Designing a nanobody against a DUF5666 domain-containing protein

Target, from a DUF5666 domain-containing protein: MALYQFKSIISNNIGDSATDVYTVPAAKKSIIIGCSIANITKGNLPAEVKLVKADATEIHLALSTKIKGGTTTDFLAGKKLVMEAGDKINITGKVANGLDCVLSVLEDVD

Starting nanobody, numbered sequentially rather than by an antibody scheme: QVQLVESGGGLVQAGGSLRLSCAASGSTFISFQVGWYRQAPGKQRELVATIVLDIFTDYADSVKGRFTISRDNAKNTVYLQMNSLKPEDTAVYYCRHGVIGGRSNKDYWGQGTQVTVSS

The predicted pose of the binder on its target:
């Protein structure tokens, strides 16, 4: 019987290279209940946010969402995202070290 | 300050049905995971049904197909519909509300409601 645990997954200084910030553990499921991305620079920055399925299918949660300098944007808008084993959250910015991300996750630990 | 009130227990003949309720009250409480547990005399408490948010449900093999857990977020209440009851289902039933994260030891428990299934 599956039991879930609430976790924060943090990734700091995300740059202009595609970055896998979270992968669902093998044989488990996860529910993402928050995805906050902060622009830690002074200028406006776009963020690309993808769900990458285990079979490599890519789904954009955001193609190029502009984040105002020094502010944070929630990329799930209060919705929940169910993820299966091997699924990933992938983030790409436009400048080195420009973004910080916090994921709020319910993760199957049994 | 969360209070859990179980109700709906009682005496029923084998093959009958009961619906248990677990109403949660208190300031600013939202449970991510709710479980129904039962404890028969002389046995360890066992998890029989669980619901995560209103998305995932799971059941012990002994109750699969007979019991259904559901949640009414507007009433802040979780239900356990128990059909095709057997004498082996006789126990005190408890609801457990898990709160945040890996702090399951901060779970809240109800006081329990007796279910007795006569043959």
């Amino acid at each position: 019987m599956a039991l879930y645990q609430f976790k924060s997954i943090i990734s700091n200084n995300i740059g202009d290279s595609a970055t896998d910030v979270y992968t669902v553990p093998a044989a488990k499921k996860s529910i993402i209940i928050g995805c906050s991305i902060a622009n830690i620079t002074k200028g406006n920055l776009p963020a690309e946010v993808k769900l990458v399925k285990a079979d490599a299918t890519e789904i954009h949660l955001a193609l190029s969402t502009k984040i105002k300098g020094g502010t944070t944007t929630d990329f799930l808008a209060g919705k929940k995202l169910v993820m299966e084993a091997g699924d990933k959250i992938n983030i790409t910015g436009k400048v080195a070290n420009g973004l910080d991300c916090v994921l709020s996750v319910l993760e199957d630990v049994d | 300050q969360v209070q859990l009130v179980e109700s709906g227990g009682g005496l029923v003949q084998a093959g009958g049905s009961l619906r248990l309720s677990c109403a949660a009250s208190g300031s600013t409480f939202i449970s991510f995971q709710v479980g129904w547990y039962r404890q028969a005399p002389g046995k360890q408490r066992e998890l029989v049904a669980t619901i995560v948010l209103d998305i995932f449900t799971d059941y012990a093999d002994s109750v699969k197909g007979r019991f259904t857990i559901s949640r009414d977020n507007a009433k802040n209440t979780v239900y356990l519909q128990m059909n095709s009851l057997k004498p082996e289902d006789t126990a005190v039933y408890y609801c457990r509300h898990g709160v945040i994260g890996g702090r399951s030891n901060k779970d809240y428990w109800g006081q329990g409601t007796q279910v007795t299934v006569s043959s």

All structures and binding changes here are computed predictions, not measurements.

Q: In trial 1, is the R103N and N105Q variant predicted to bind the target more tightly than the starting nanobody?

A: Yes, it is predicted to bind far more tightly, and it becomes the running best. The starting nanobody has no reliable placement on the target. Now Gln105 in the binder's CDR3 hydrogen-bonds to the backbone of Phe6, on a target strand, while binder Asn103 grazes target Phe6 and Ser8. Glutamine's extra length may let its amide reach that backbone, and shedding a bulky arginine may help, but neither mutation is tested alone.

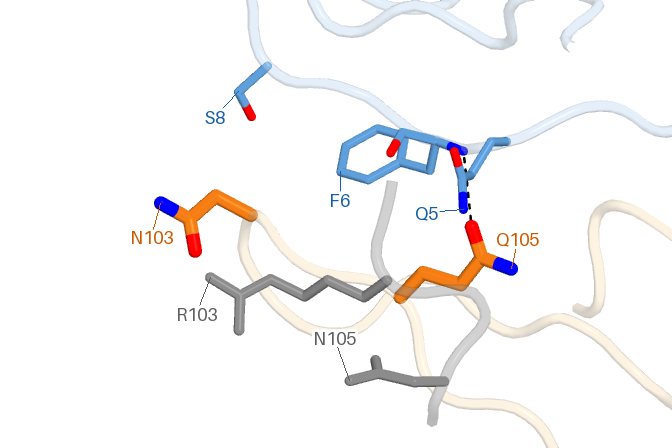
R103N and N105Q near target Gln5, Phe6 and Ser8, with the old binder laid onto the new pose, old side chains gray, new ones orange and target residues blue. The close-ups each come from a single predicted structure, whose polar contacts are dashed; the discussion ignores those that don't recur across predictions.

Q: In trial 2, how is predicted binding affected by F32Q and V52F?

A: Negatively, and by a lot. In the running best, binder Phe32 in CDR1 rests against target Phe6 and Leu106, and binder Val52 in CDR2 against target Tyr4. The variant cannot be placed with confidence. A polar glutamine probably suits that hydrophobic patch poorly, and a phenyl ring may overfill the valine's space.

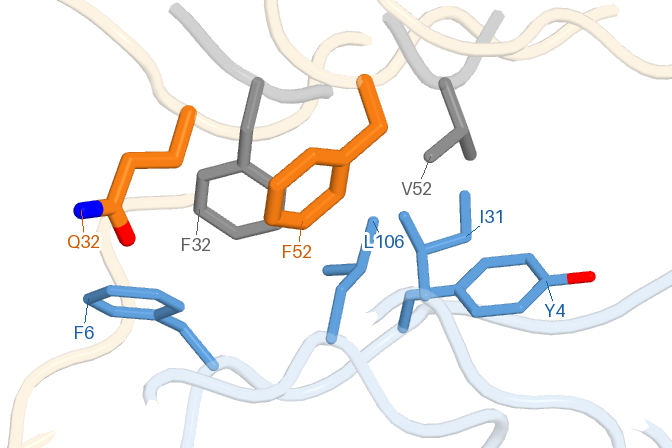
F32Q and V52F with target Tyr4, Phe6, Ile31 and Leu106.

Q: Trial 3 makes Q33M, F56L, D58Y and I100S. Would you keep the variant or drop it?

A: Drop it; predicted binding suffers badly, and no dependable pose remains. Binder Gln33 and Asp58 hydrogen-bond to the target backbone at Tyr4 and Ala2, respectively. Binder Phe56 lies against target Tyr4, Ile31 and Val82, and binder Ile100 against target Phe6. The mutations replace both polar residues and shrink both hydrophobic ones, so any of them could be responsible.

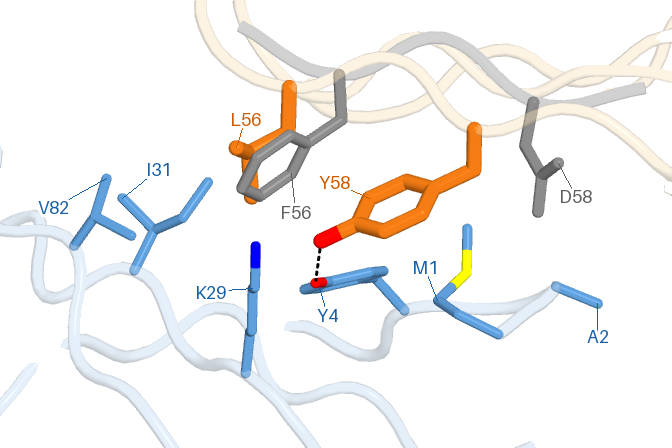
F56L and D58Y with target Met1, Ala2, Tyr4, Lys29, Ile31 and Val82.

Q: True or false: the trial 4 variant, with I55L, I100P, G102Y and N103G, is predicted to bind less tightly than the running best.

A: True, it is predicted to bind far less tightly, and its position becomes uncertain. Beforehand, binder Ile55 sits against target Ile31 and Val82, while target Phe6 meets binder Ile100 and, faintly, Gly102 and Asn103. Adding a proline and relocating a glycine could reshape CDR3 where it meets that ring.

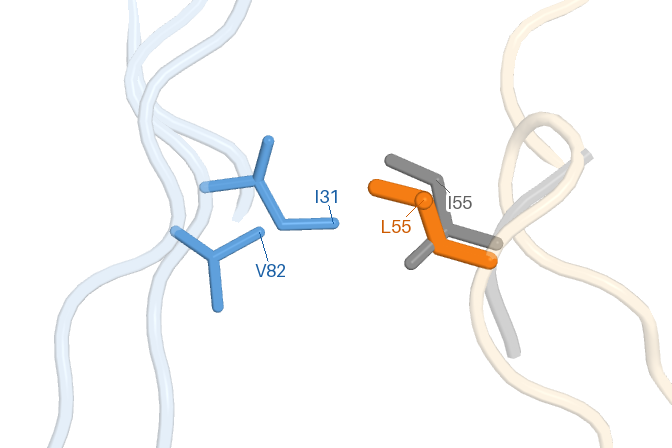
I55L with target Ile31 and Val82.

Q: In trial 5, is the F32I and Y59W variant expected to bind more tightly than the running best?

A: No, it is expected to bind much less tightly, with no convincing pose. Binder Tyr59 only brushes target Met1, whereas binder Phe32 presses against target Phe6 and Leu106. Isoleucine may be a poor stand-in for that flat ring despite being hydrophobic, although the larger tryptophan could also interfere.

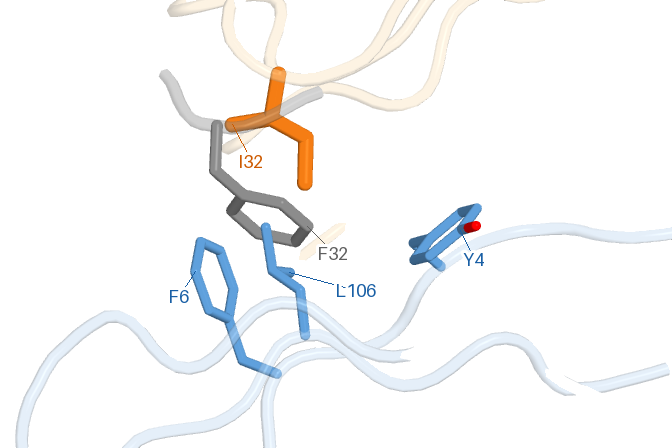
F32I with target Tyr4, Phe6 and Leu106.

Q: In trial 6, how do I100V and S104M affect modelled binding?

A: Negatively. Binder Val100 still leans on target Phe6, though with one carbon fewer than isoleucine. Binder Met104 loses the faint contact that serine makes with the same ring. Thinner coverage of target Phe6 is a plausible cause.

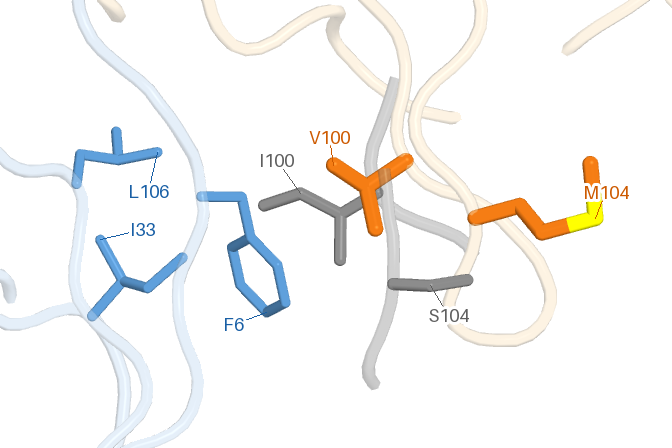
I100V and S104M with target Phe6, Ile33 and Leu106.

Q: Would you keep or drop the F32L and L53F variant of trial 7?

A: Drop it; computed binding falls sharply, and the nanobody has no clear placement. In the running best, binder Leu53 nestles against target Ile31, Lys80 and Leu106, and binder Phe32 against target Phe6 and Leu106. The mutations simply swap the two side chains, which suggests that this patch needs particular shapes as well as hydrophobicity.

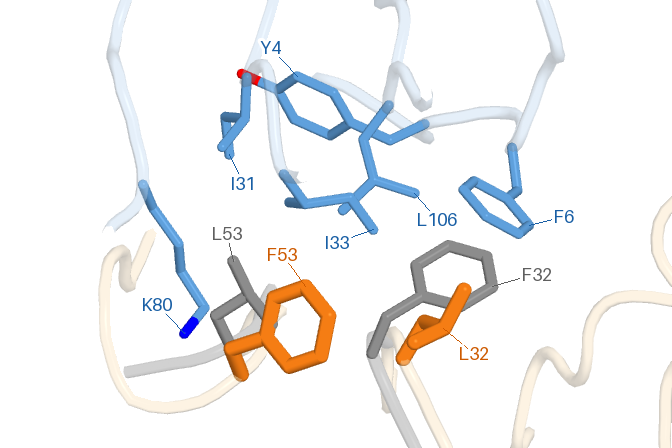
F32L and L53F with target Tyr4, Phe6, Ile31, Ile33, Lys80 and Leu106.

Q: True or false: in trial 8, the F29Y and S104E variant is predicted to bind less tightly than the running best.

A: False; it is predicted to bind more tightly, and both mutations join the running best. Binder position 29 in CDR1 makes no lasting target contact with either side chain, and binder Glu104 skims target Phe6 just as serine does. Both mutations add polarity, but the contacts do not explain the gain.

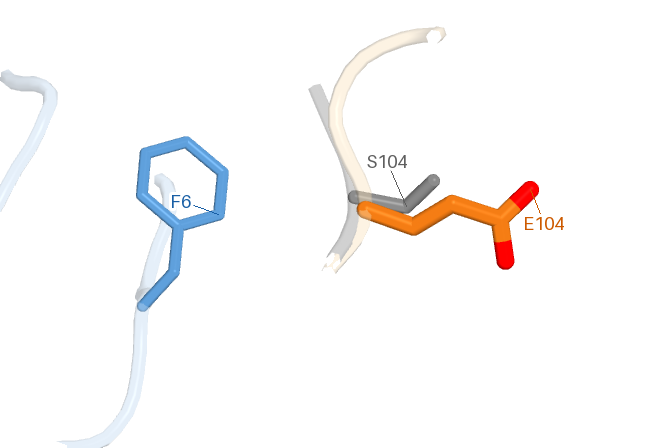
S104E with target Phe6.

Q: Trial 9 makes T28D, Y59H, G98S and G101E. Is this variant predicted to bind more tightly than the running best?

A: Yes, predicted binding is tighter, and all four mutations are carried forward. Binder positions 28, 98 and 101 have no consistent target contact before or after, and binder His59 grazes target Met1 as tyrosine does. Elsewhere, binder Phe32 regains the packing on target Phe6 seen in the trial 1 design. However, binder Thr50 and Phe56 stop packing against target Met1 and Lys29, respectively, and binder Asp58 loses its hydrogen bond to the backbone of target Ala2. Replacing two glycines might steady CDR3, but the contacts give no clear reason.

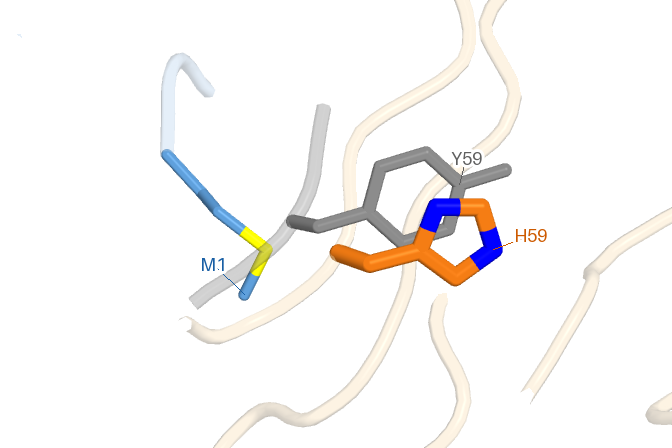
Y59H with target Met1.

Q: In trial 10, how is predicted binding affected by F32M and I55Y?

A: Very negatively. Binder Met32 keeps target Tyr4 and Leu106 but trades Phe6 for Gln5. Binder Tyr55 has no stable contact where isoleucine meets target Ile31, Lys80 and Val82. Binder Gln33 and Phe56 also lose their packing against target Leu3 and Tyr4, respectively, and new contacts with target Met1 and Ile33 do not compensate. Methionine may be too slender to replace the ring, and tyrosine too bulky for its site.

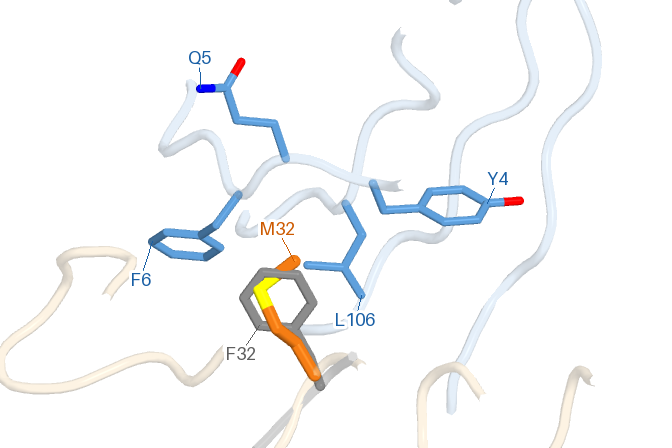
F32M with target Tyr4, Gln5, Phe6 and Leu106.

Q: Trial 11 makes T50S, V52L, L53I and F56L. Would you keep this variant or drop it?

A: Drop it; predicted binding suffers. Within the binder's CDR2, Ser50 remains a marginal contact, and Leu52 reaches target Ile31 as well as Tyr4. But binder Ile53 loses target Ile31, and binder Leu56 loses target Tyr4 and only skims Ile31. Packing also disappears between binder Ile55 and target Ile31 and Val82, and between binder Asn103 and target Phe6. Together, these conservative mutations seem to loosen the fit around target Ile31.

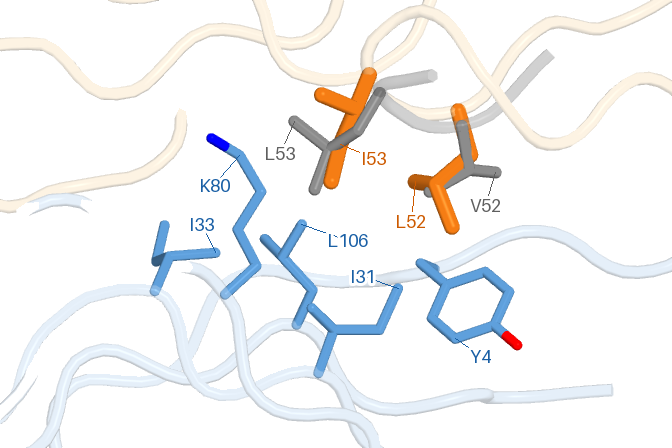
V52L and L53I with target Tyr4, Ile31, Ile33, Lys80 and Leu106.

Q: True or false: the I55L and D58G variant of trial 12 is predicted to bind less tightly than the running best.

A: False; predicted binding is roughly equal, and the running best stays as it is. Binder Leu55 keeps target Ile31 and Lys80 but loses Val82, and binder Gly58 hardly reaches target Met1, which aspartate lies against. Binder Asn103 also stops packing on target Phe6. In return, binder Thr50 settles against target Met1 and binder Asp54 forms a salt bridge with target Lys80, which may offset the losses.

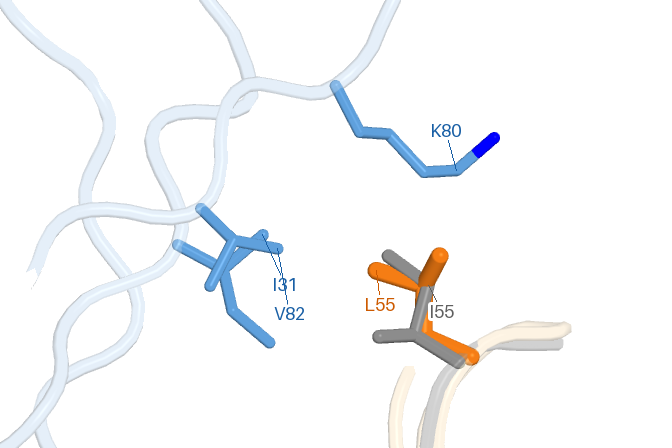
I55L with target Ile31, Lys80 and Val82.

Q: In trial 13, is the variant with L53M, I55F, F56V and Q105H expected to bind more tightly than the running best?

A: No, it is expected to bind far less tightly. Binder His105 keeps the hydrogen bond to the backbone of target Phe6, adds one to target Gln5, and packs against both. In CDR2, however, binder Met53 loses target Ile31, while binder Phe55 and Val56 retain only glancing contacts with target Val82 and Ile31, respectively. The lost hydrophobic packing appears to outweigh anything the histidine offers.

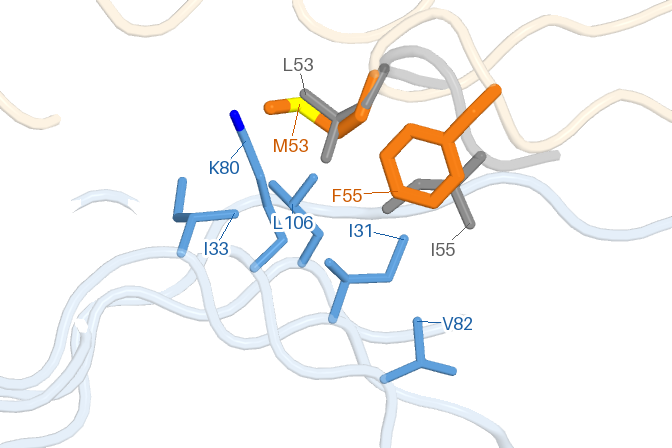
L53M and I55F with target Ile31, Ile33, Lys80, Val82 and Leu106.

Q: In trial 14, how do I55L, F56L, H59Y and N103G affect computed binding?

A: Negatively. Binder Leu56 still lies against target Tyr4 and Ile31, binder Tyr59 brushes target Met1 as histidine does, and binder Asp58 recovers its hydrogen bond to the backbone of target Ala2. Yet binder Leu55 now only grazes target Ile31, Lys80 and Val82, and binder Gly103 has no side chain to set against target Phe6. Since I55L is tolerated in trial 12, the accompanying mutations probably contribute to the decline.

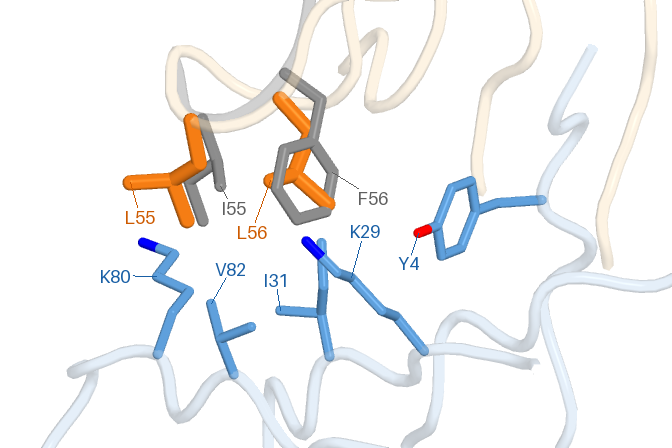
I55L and F56L with target Tyr4, Lys29, Ile31, Lys80 and Val82.

Q: Would you keep or drop the L53I and I100T variant of trial 15?

A: Drop it; modelled binding weakens. Binder Ile53 holds target Lys80 and Leu106 but loses Ile31, as in trial 11, suggesting that leucine's branching fits better. Binder Thr100 still meets target Phe6, though with a smaller, more polar side chain that may also cost something. A regained contact between binder Phe56 and target Lys29 does not make up the difference.

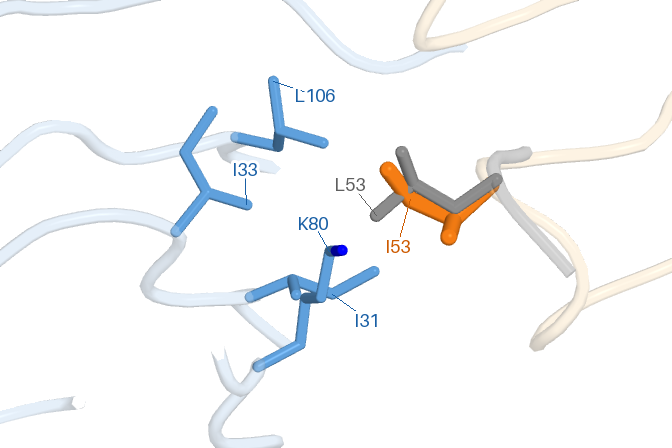
L53I with target Ile31, Ile33, Lys80 and Leu106.

Q: True or false: in trial 16, the F32R and I100T variant is predicted to bind less tightly than the running best.

A: True, it is predicted to bind far less tightly, and no trustworthy pose emerges. Binder Phe32 sits among target Tyr4, Phe6 and Leu106, and binder Ile100 also covers target Phe6. Because the pose survives I100T in trial 15, the likelier cause is placing a charged arginine in this hydrophobic patch.

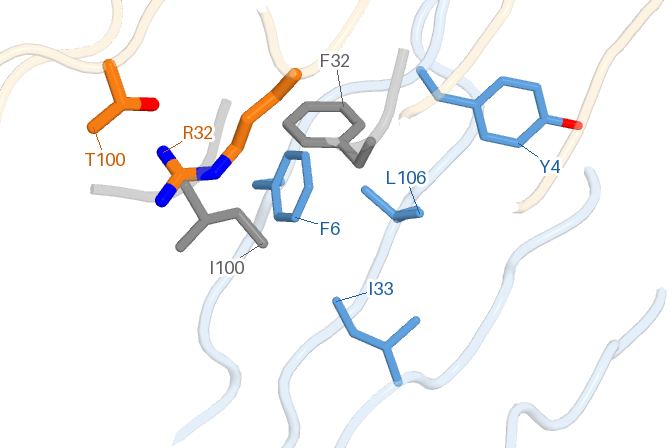
F32R and I100T with target Tyr4, Phe6, Ile33 and Leu106.

The overall best is the trial 9 design, which carries T28D, F29Y, Y59H, G98S, G101E, R103N, S104E and N105Q. Its interface is modelled with confidence, and it is predicted to bind far better than the starting nanobody.

Final sequence: QVQLVESGGGLVQAGGSLRLSCAASGSDYISFQVGWYRQAPGKQRELVATIVLDIFTDHADSVKGRFTISRDNAKNTVYLQMNSLKPEDTAVYYCRHSVIEGNEQKDYWGQGTQVTVSS

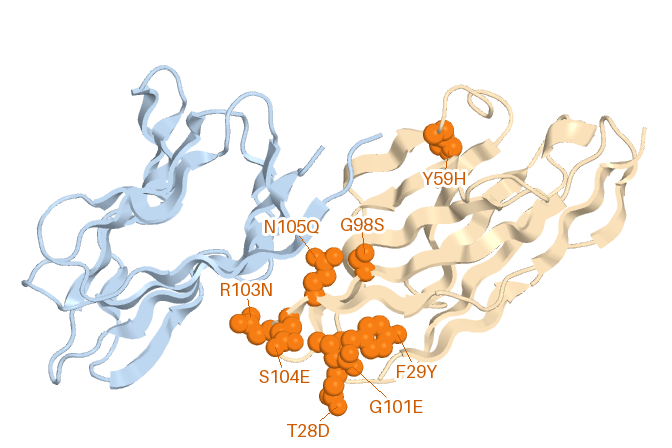
The final complex, with the target pale blue, the binder pale orange and side chains that differ from the start as orange spheres.

The predictions favor a binder that closely fits the largely hydrophobic surface formed by target Tyr4, Phe6, Ile31, Val82 and Leu106. On the binder, that means an aromatic Phe32 in CDR1, branched aliphatic Val52, Leu53 and Ile55 beside an aromatic Phe56 in CDR2, and Ile100 and Asn103 in CDR3 covering target Phe6. They also favor side chains that hydrogen-bond to the target's backbone, as binder Gln33 does at target Tyr4 and binder Gln105 at target Phe6. The binder's framework Leu47 covers target Met1 and Leu3, with help at Met1 from binder Asp58, which seems more replaceable.

Polar or acidic residues at binder positions 28, 29, 59, 98, 101 and 104, which have little or no target contact, accompany predicted gains, though none is tested singly. The predictions argue against replacing binder Phe32, Leu53, Phe56 or Ile100, even conservatively, and against aromatic rings at binder positions 52, 53 and 55. Every variant with such a mutation fares worse, although always in combination with other mutations.